# Antibody Fv variants against a DUF4325 domain-containing protein

The target was a DUF4325 domain-containing protein from Hyphomicrobiales, whose residues are written without a prefix: MRTLSIATDFSRYPGPRYRRNGEFSGQAFREEKLIPALKEVQASGEVLIVILDDVAGYGSSFLEEAFGGLIREGFSEADLKRHLRIEAHTSRFKHHKKRAETYVADAAARSLLPKP

The starting Fv had heavy (H:) and light (L:) chains, each numbered sequentially: VH: EVQLVESGGGLVQPGGSLRLSCAASGFTFSSSLMNWVRQAPGKGLEWVGEIATSKLSYTTHYAESVKGRFTISRDDSKNSLYLQMNSLKTEDTAVYYCARPGYFLDLGSGYEVQMAPWGQGTTVTVSS VL: DIVMTQTPLSLSVTPGQPASISCKSSQSGVNGGGPLDVNWVLQKPGQSPQRLIYENSDRVSGVPDRFSGSGSGTDFTLKISRVEAEDVGVYYCMQDNDLLTFGQGTKLEIK

Predicted starting complex, target first:
């Protein structure tokens, strides 16, 4: 079991969607912290726990890029259910957990749609 | 206070050159991808080009209509963005704005989203 | 490049009535990336542009709540619940996730 805290391991001030749009972006978090840690726990058969607490706040674009972006990078929803847990321990952050989980599901649903 | 102030516009003949400047303040300029945008009289907003940060090797991209004639540069020590315009055409007549896409955070007031406002622009007139 | 297409290009509205502007992108997201974040920009007569909405639906500080943005994928909308005389100008949708591209603009007038 491995733990990744956004507040302590990345930033207390999560930013916009892409690096080109500003600092501490969802793209930067996914590429620099989330994917490397997720690959390690996949290889070891462990679970990665991502903790959302103790940041100033989250924009929808940050969470969607960080977590929905995992699907776009080739992780399957089944692999994520097996190896990733998104946690929020205080009531202030519980809705962000739900948003992040919804973004994964929405991205997975979109990846199943026929491509024109 | 976040500000972008354009300067260097003027009247020039076709084939001439001008260099525009944009002075930035109130945000971390060196961490910001910057753009030039223009607006011809009575027309809509048109993207001119962009320049990335030092972490992205100051990579530039240009609209097809200006490629090869315009050059964007920046000086992070002076918080300044530049547009060198060569081989100017009457079609380049416009108000020129510098712009910062996206947003940044004001850490002094917690999680507060900030955006660079558009400046007043600088007018370039290319006419015989 | 991502093309942004606005409709209508001109809109004449009685004061106090609602207005709606549509923006359609040529792509549902950045090539090899995620969804688009659409901005709405207002240029009042004789003034510089100003952002009203970012990330599809978030209002810039100080923008009245009669302005609202919505949409996803390729279809985005700006709504003004009750148009006021000070709302006249040209409205642009704009994306800034892959270069910076603008819609053609929608001129809002009071009739």

All structures and binding outcomes here were predicted by computation, and none was measured in an assay.

## L:G34W and L:L99W

The L:G34W, L:L99W variant was predicted to bind far worse than its parent, the starting design. In CDR-L1, the backbone of L:G34 had hydrogen-bonded to Y18, while L:L99 in CDR-L3 had only grazed R20. The variant could not be placed reliably on the target, so crowding by the bulky tryptophans remained a conjecture.

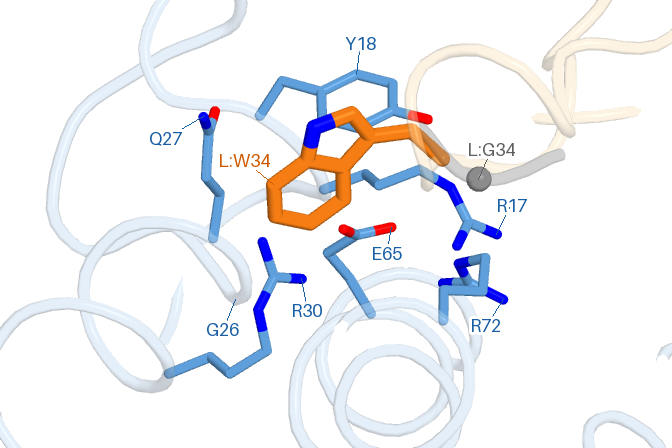
L:G34W laid onto the parent's pose, with the old residue gray, the new one orange and target residues, including R17, Y18 and R72, blue. Here and below, any dashes link polar atoms that lie close in one sampled model; the discussion ignores those that don't recur across predictions.

## H:L105V, L:G34A and L:N97Y

Carrying H:L105V, L:G34A and L:N97Y, the binder was impaired in predicted binding relative to the parent. The shorter valine in CDR-H3 lost contact with Y13, as did nearby H:L107. L:A34 rested against R72 but lacked the backbone hydrogen bond to Y18. In CDR-L3, L:Y97 still met Y18 and R20 but gave up the asparagine's hydrogen bond to N21. Any of these losses could have contributed.

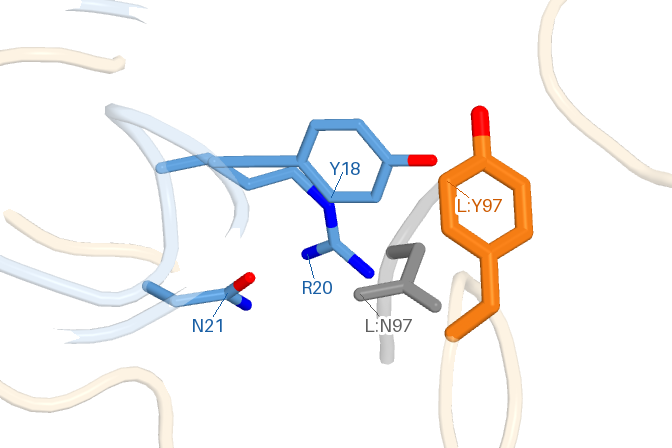
L:N97Y with target residues Y18, R20 and N21.

## H:Y111N, L:D96L and L:L99V

Together, H:Y111N, L:D96L and L:L99V enhanced computed binding, and this variant became the parent. In CDR-H3, H:N111 kept the tyrosine's contact with A56 but not with Y13. In CDR-L3, L:L96 lost a backbone hydrogen bond to N21, and L:V99 stayed marginal to R20. Gains elsewhere may have outweighed the losses: H:L56 reached R20, H:L105 reached G57, and L:E55 hydrogen-bonded to S60.

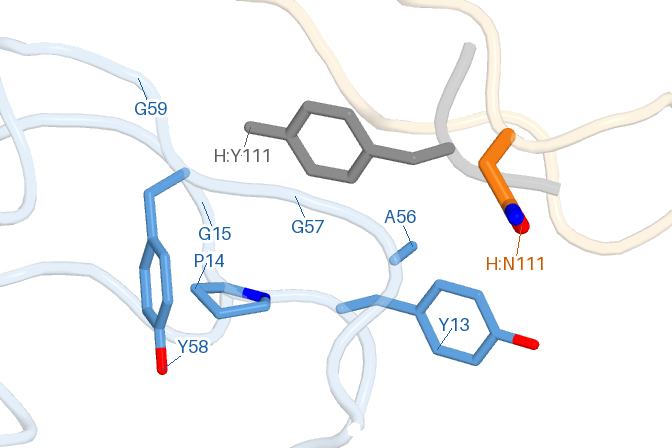
H:Y111N with target residues including Y13, G15 and A56.

## H:L105D and L:D37T

The H:L105D, L:D37T variant looked like a much weaker binder than the parent in the predictions. H:L105 had lain against Y13, A56 and G57, whereas aspartate scarcely reached Y13. In CDR-L1, neutral threonine could not maintain the salt bridge from L:D37 to R17. Losing both nonpolar packing and charge pairing probably explained the drop.

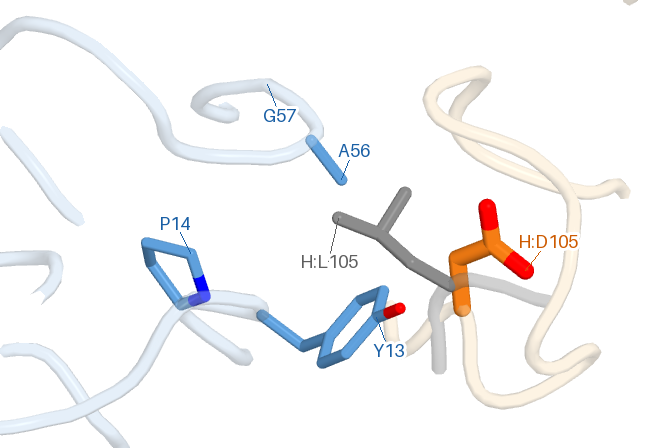
H:L105D with target residues Y13, P14, A56 and G57.

## H:L105E, L:S28L and L:G32E

With H:L105E, L:S28L and L:G32E, the Fv was expected to bind less well than the parent. H:E105 held none of the leucine's contacts, consistent with a carboxylate suiting that largely nonpolar patch poorly. In CDR-L1, L:L28 lost the serine's hydrogen bond to R110 and its contact with P116, while L:E32 settled against R72. The pose also shifted, further obscuring each edit's share.

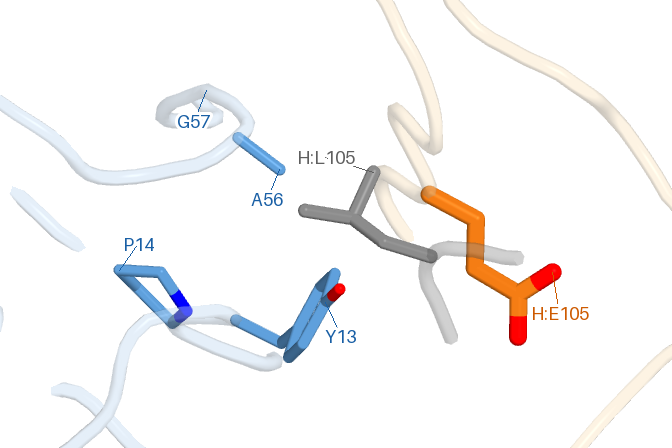
H:L105E with target residues Y13, P14, A56 and G57.

## H:L33E, H:L105Q and L:Q27M

When H:L33E, H:L105Q and L:Q27M were examined, modelled binding was diminished. H:E33 in CDR-H1 kept the leucine's contact with R20 and added a salt bridge. H:Q105 stayed against Y13 and hydrogen-bonded to the P14 backbone, but left A56 and G57. Neither L:Q27 nor L:M27 steadily engaged the target. The new polar bonds may not have repaid the cost of removing water from those groups.

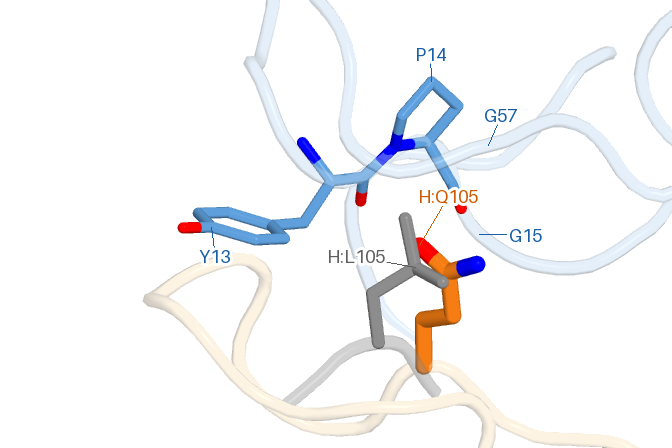
H:L105Q with target residues Y13, P14, G15 and G57, the parent laid onto the variant's pose.

## L:N31T and L:G32Q

The L:N31T, L:G32Q variant was computed to be a far poorer binder than the parent. Position L:31 in CDR-L1 made no stable contact before or after, and L:Q32 only brushed Y18 and R72, as the glycine had R72 and K115. L:S28 lost contact with P116. These small changes did not explain so large a decline, though the loop may have needed glycine's flexibility.

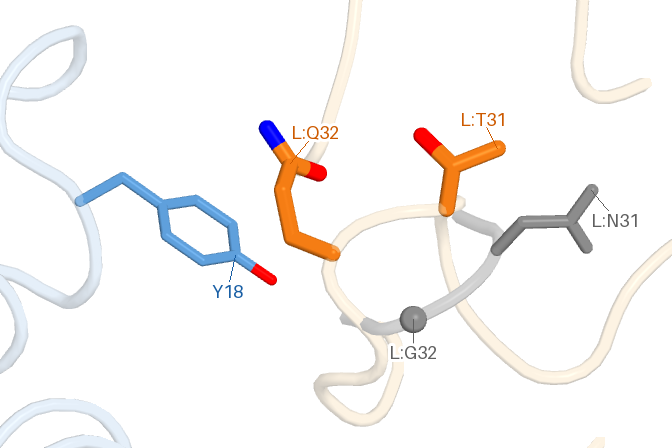
L:G32Q and L:N31T with target residue Y18, the parent laid onto the variant's pose.

## L:N31K and L:N97M

Bearing L:N31K and L:N97M, the binder fell far below the parent in predicted binding. L:N31 had made no lasting contact, whereas L:N97 had rested against Y18. No dependable pose emerged, so contacts could not show whether the added charge or the longer nonpolar side chain was responsible.

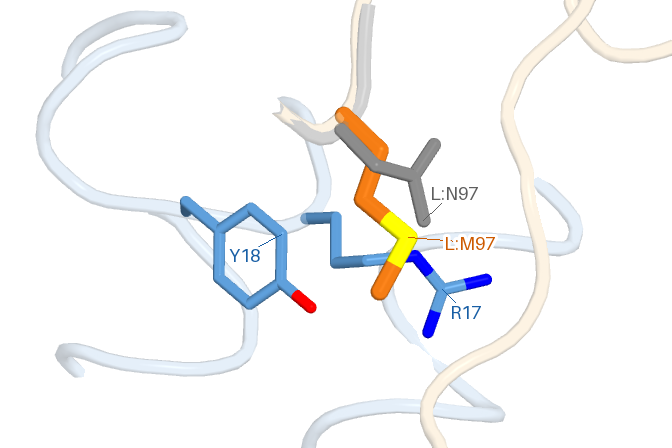
L:N97M laid onto the parent's pose, with target residues R17 and Y18.

## H:S31K and L:N97D

The pairing of H:S31K and L:N97D strengthened predicted binding, and both edits were carried forward. In CDR-H1, lysine replaced the serine's hydrogen bond to E23 with a salt bridge. L:D97, similar in shape to asparagine, stayed against Y18, and its negative charge may have suited a target loop bearing R17 and R20. Either edit could have supplied the gain.

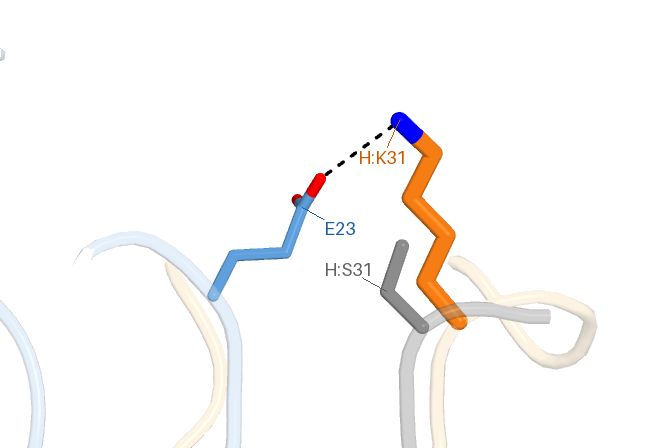
H:S31K with target residue E23.

## H:N111Y

The H:N111Y variant looked like a better binder than the parent in the modelling, and replaced it. H:N111 had by then no steady contact, whereas the restored tyrosine lay against G15, although H:Y103 loosened from P16. The ring probably fitted the backbone left exposed by glycine. This single edit also suggested that the earlier gain accompanying H:Y111N had come from the light-chain edits.

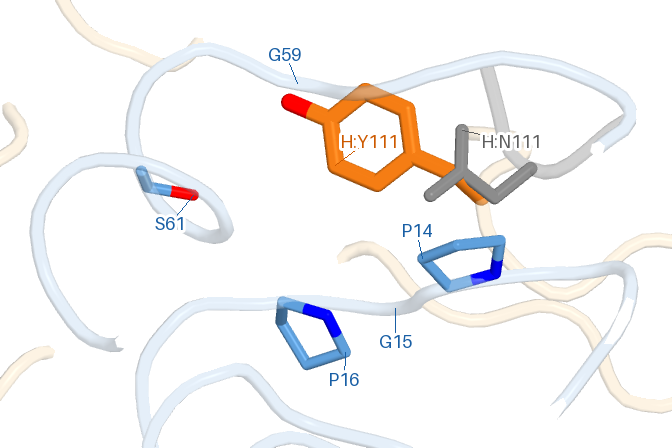
H:N111Y with target residues including P14, G15 and P16.

## H:Y103P and L:D97L

Carrying H:Y103P and L:D97L, the Fv was severely impaired in computed binding relative to the parent. Proline removed a faint contact with P16 and may have distorted CDR-H3. L:L97 still met Y18 but lacked the negative charge. Nearby, L:V30 left Y18 and L:L96 lost its backbone hydrogen bond to R20, suggesting disruption beyond the edited sites.

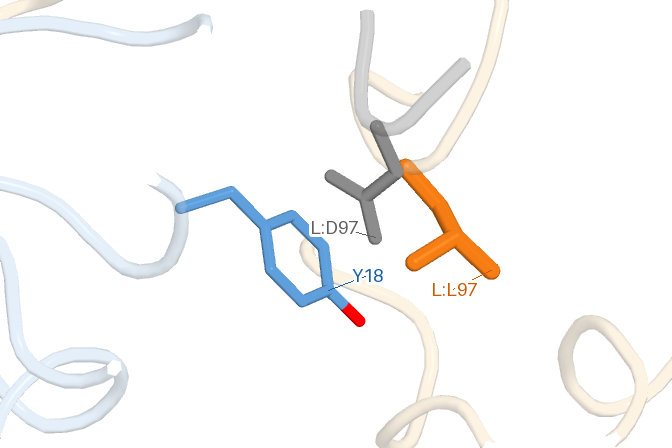
L:D97L with target residue Y18.

## H:L33E and H:F104E

When H:L33E was combined with H:F104E, expected binding was greatly diminished. H:E33 again formed a salt bridge with R20. In CDR-H3, H:F104 had covered P16 and E23, and glutamate held neither. Loss of the ring, perhaps with repulsion from E23, was a plausible cause, although H:L33E might also have contributed.

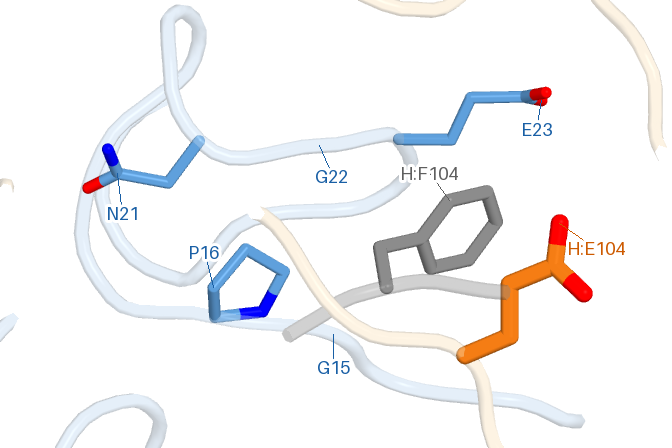
H:F104E with target residues including P16, G22 and E23.

## L:P35W, L:E55L and L:D97Q

The L:P35W, L:E55L, L:D97Q variant was predicted to bind much more weakly than the parent, and its placement was uncertain. L:P35 in CDR-L1 had sat against E64 and R110, L:E55 in CDR-L2 had hydrogen-bonded to S60 and S61, and L:D97 had contacted Y18. A leucine side chain could not accept those hydrogen bonds, and tryptophan may have overfilled the proline's site.

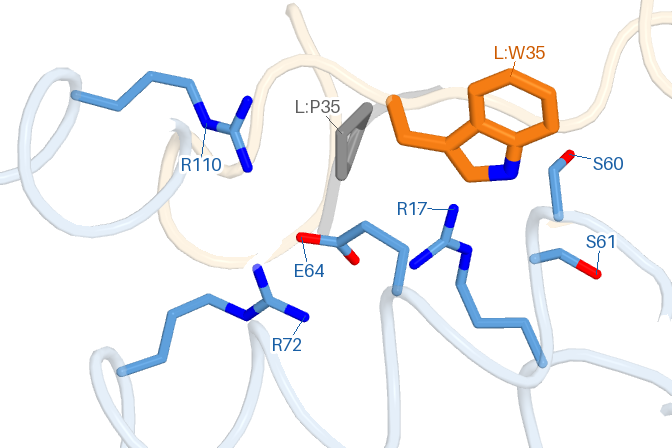
L:P35W laid onto the parent's pose, with target residues including R17, E64 and R110.

## H:L33K

With H:L33K alone, the binder had weaker modelled binding than the parent. Where leucine had lain along R20, lysine brought a positive charge close to the arginine, making repulsion a likely cause. L:L96 also lost its backbone hydrogen bond to R20.

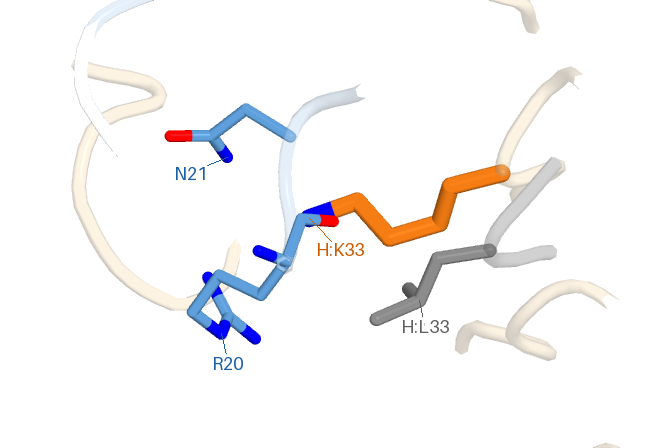
H:L33K with target residues R20 and N21.

## H:K31N and H:F104K

Introduced together, H:K31N and H:F104K sharply reduced predicted binding. H:N31 stayed against E23 and added a hydrogen bond between their backbones, but offered no complementary charge. H:K104 abandoned P16 and E23 for a backbone hydrogen bond with G59, and the pose shifted. Lost aromatic packing again seemed a likely contributor.

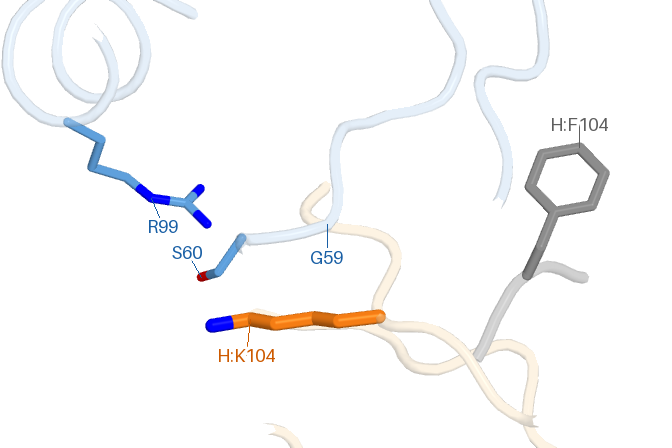
H:F104K with target residues G59, S60 and R99, the parent laid onto the variant's pose.

## H:S31K, L:D96L, L:N97D and L:L99V in combination

The best design overall carried H:S31K, L:D96L, L:N97D and L:L99V, with H:Y111 restored. It was predicted to bind far better than the start, through a confidently modelled interface.

Its sequence was: VH: EVQLVESGGGLVQPGGSLRLSCAASGFTFSKSLMNWVRQAPGKGLEWVGEIATSKLSYTTHYAESVKGRFTISRDDSKNSLYLQMNSLKTEDTAVYYCARPGYFLDLGSGYEVQMAPWGQGTTVTVSS VL: DIVMTQTPLSLSVTPGQPASISCKSSQSGVNGGGPLDVNWVLQKPGQSPQRLIYENSDRVSGVPDRFSGSGSGTDFTLKISRVEAEDVGVYYCMQLDDVLTFGQGTKLEIK

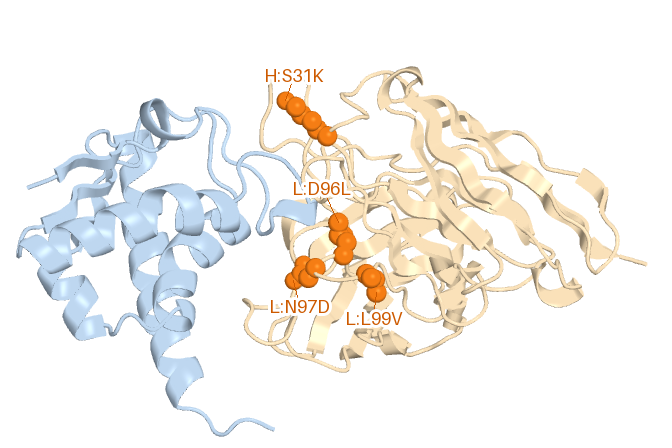
The whole final complex, with the target pale blue, the binder pale orange and side chains that differ from the start as orange spheres.

## What the predictions favored

The predictions favored a binder that gripped the target from G15 to E23 with matched charges: L:D37 paired with R17, H:E50 with R20, and H:K31 lay against E23. Aromatic side chains covered G15 (H:Y111) and P16 (H:F104), while H:L33 flanked R20. L:V30, L:G34 and a small polar residue at L:97 surrounded Y18. Backbone hydrogen bonds from CDR-L3 held R20 and N21, and on the neighboring helix, acidic L:E55 engaged S60 and S61 while compact L:P35 met E64.

They disfavored positive charge at H:33, and glutamate there rescued neither variant that carried it, despite its salt bridge. Variants also fared worse when they enlarged L:G32, L:G34 or L:P35, put a charge at H:104, or replaced H:L105 with a shorter or polar residue. Only the preferences for tyrosine over asparagine at H:111 and leucine over lysine at H:33 rested on single edits; the rest were inferred from combined edits and modelled contacts.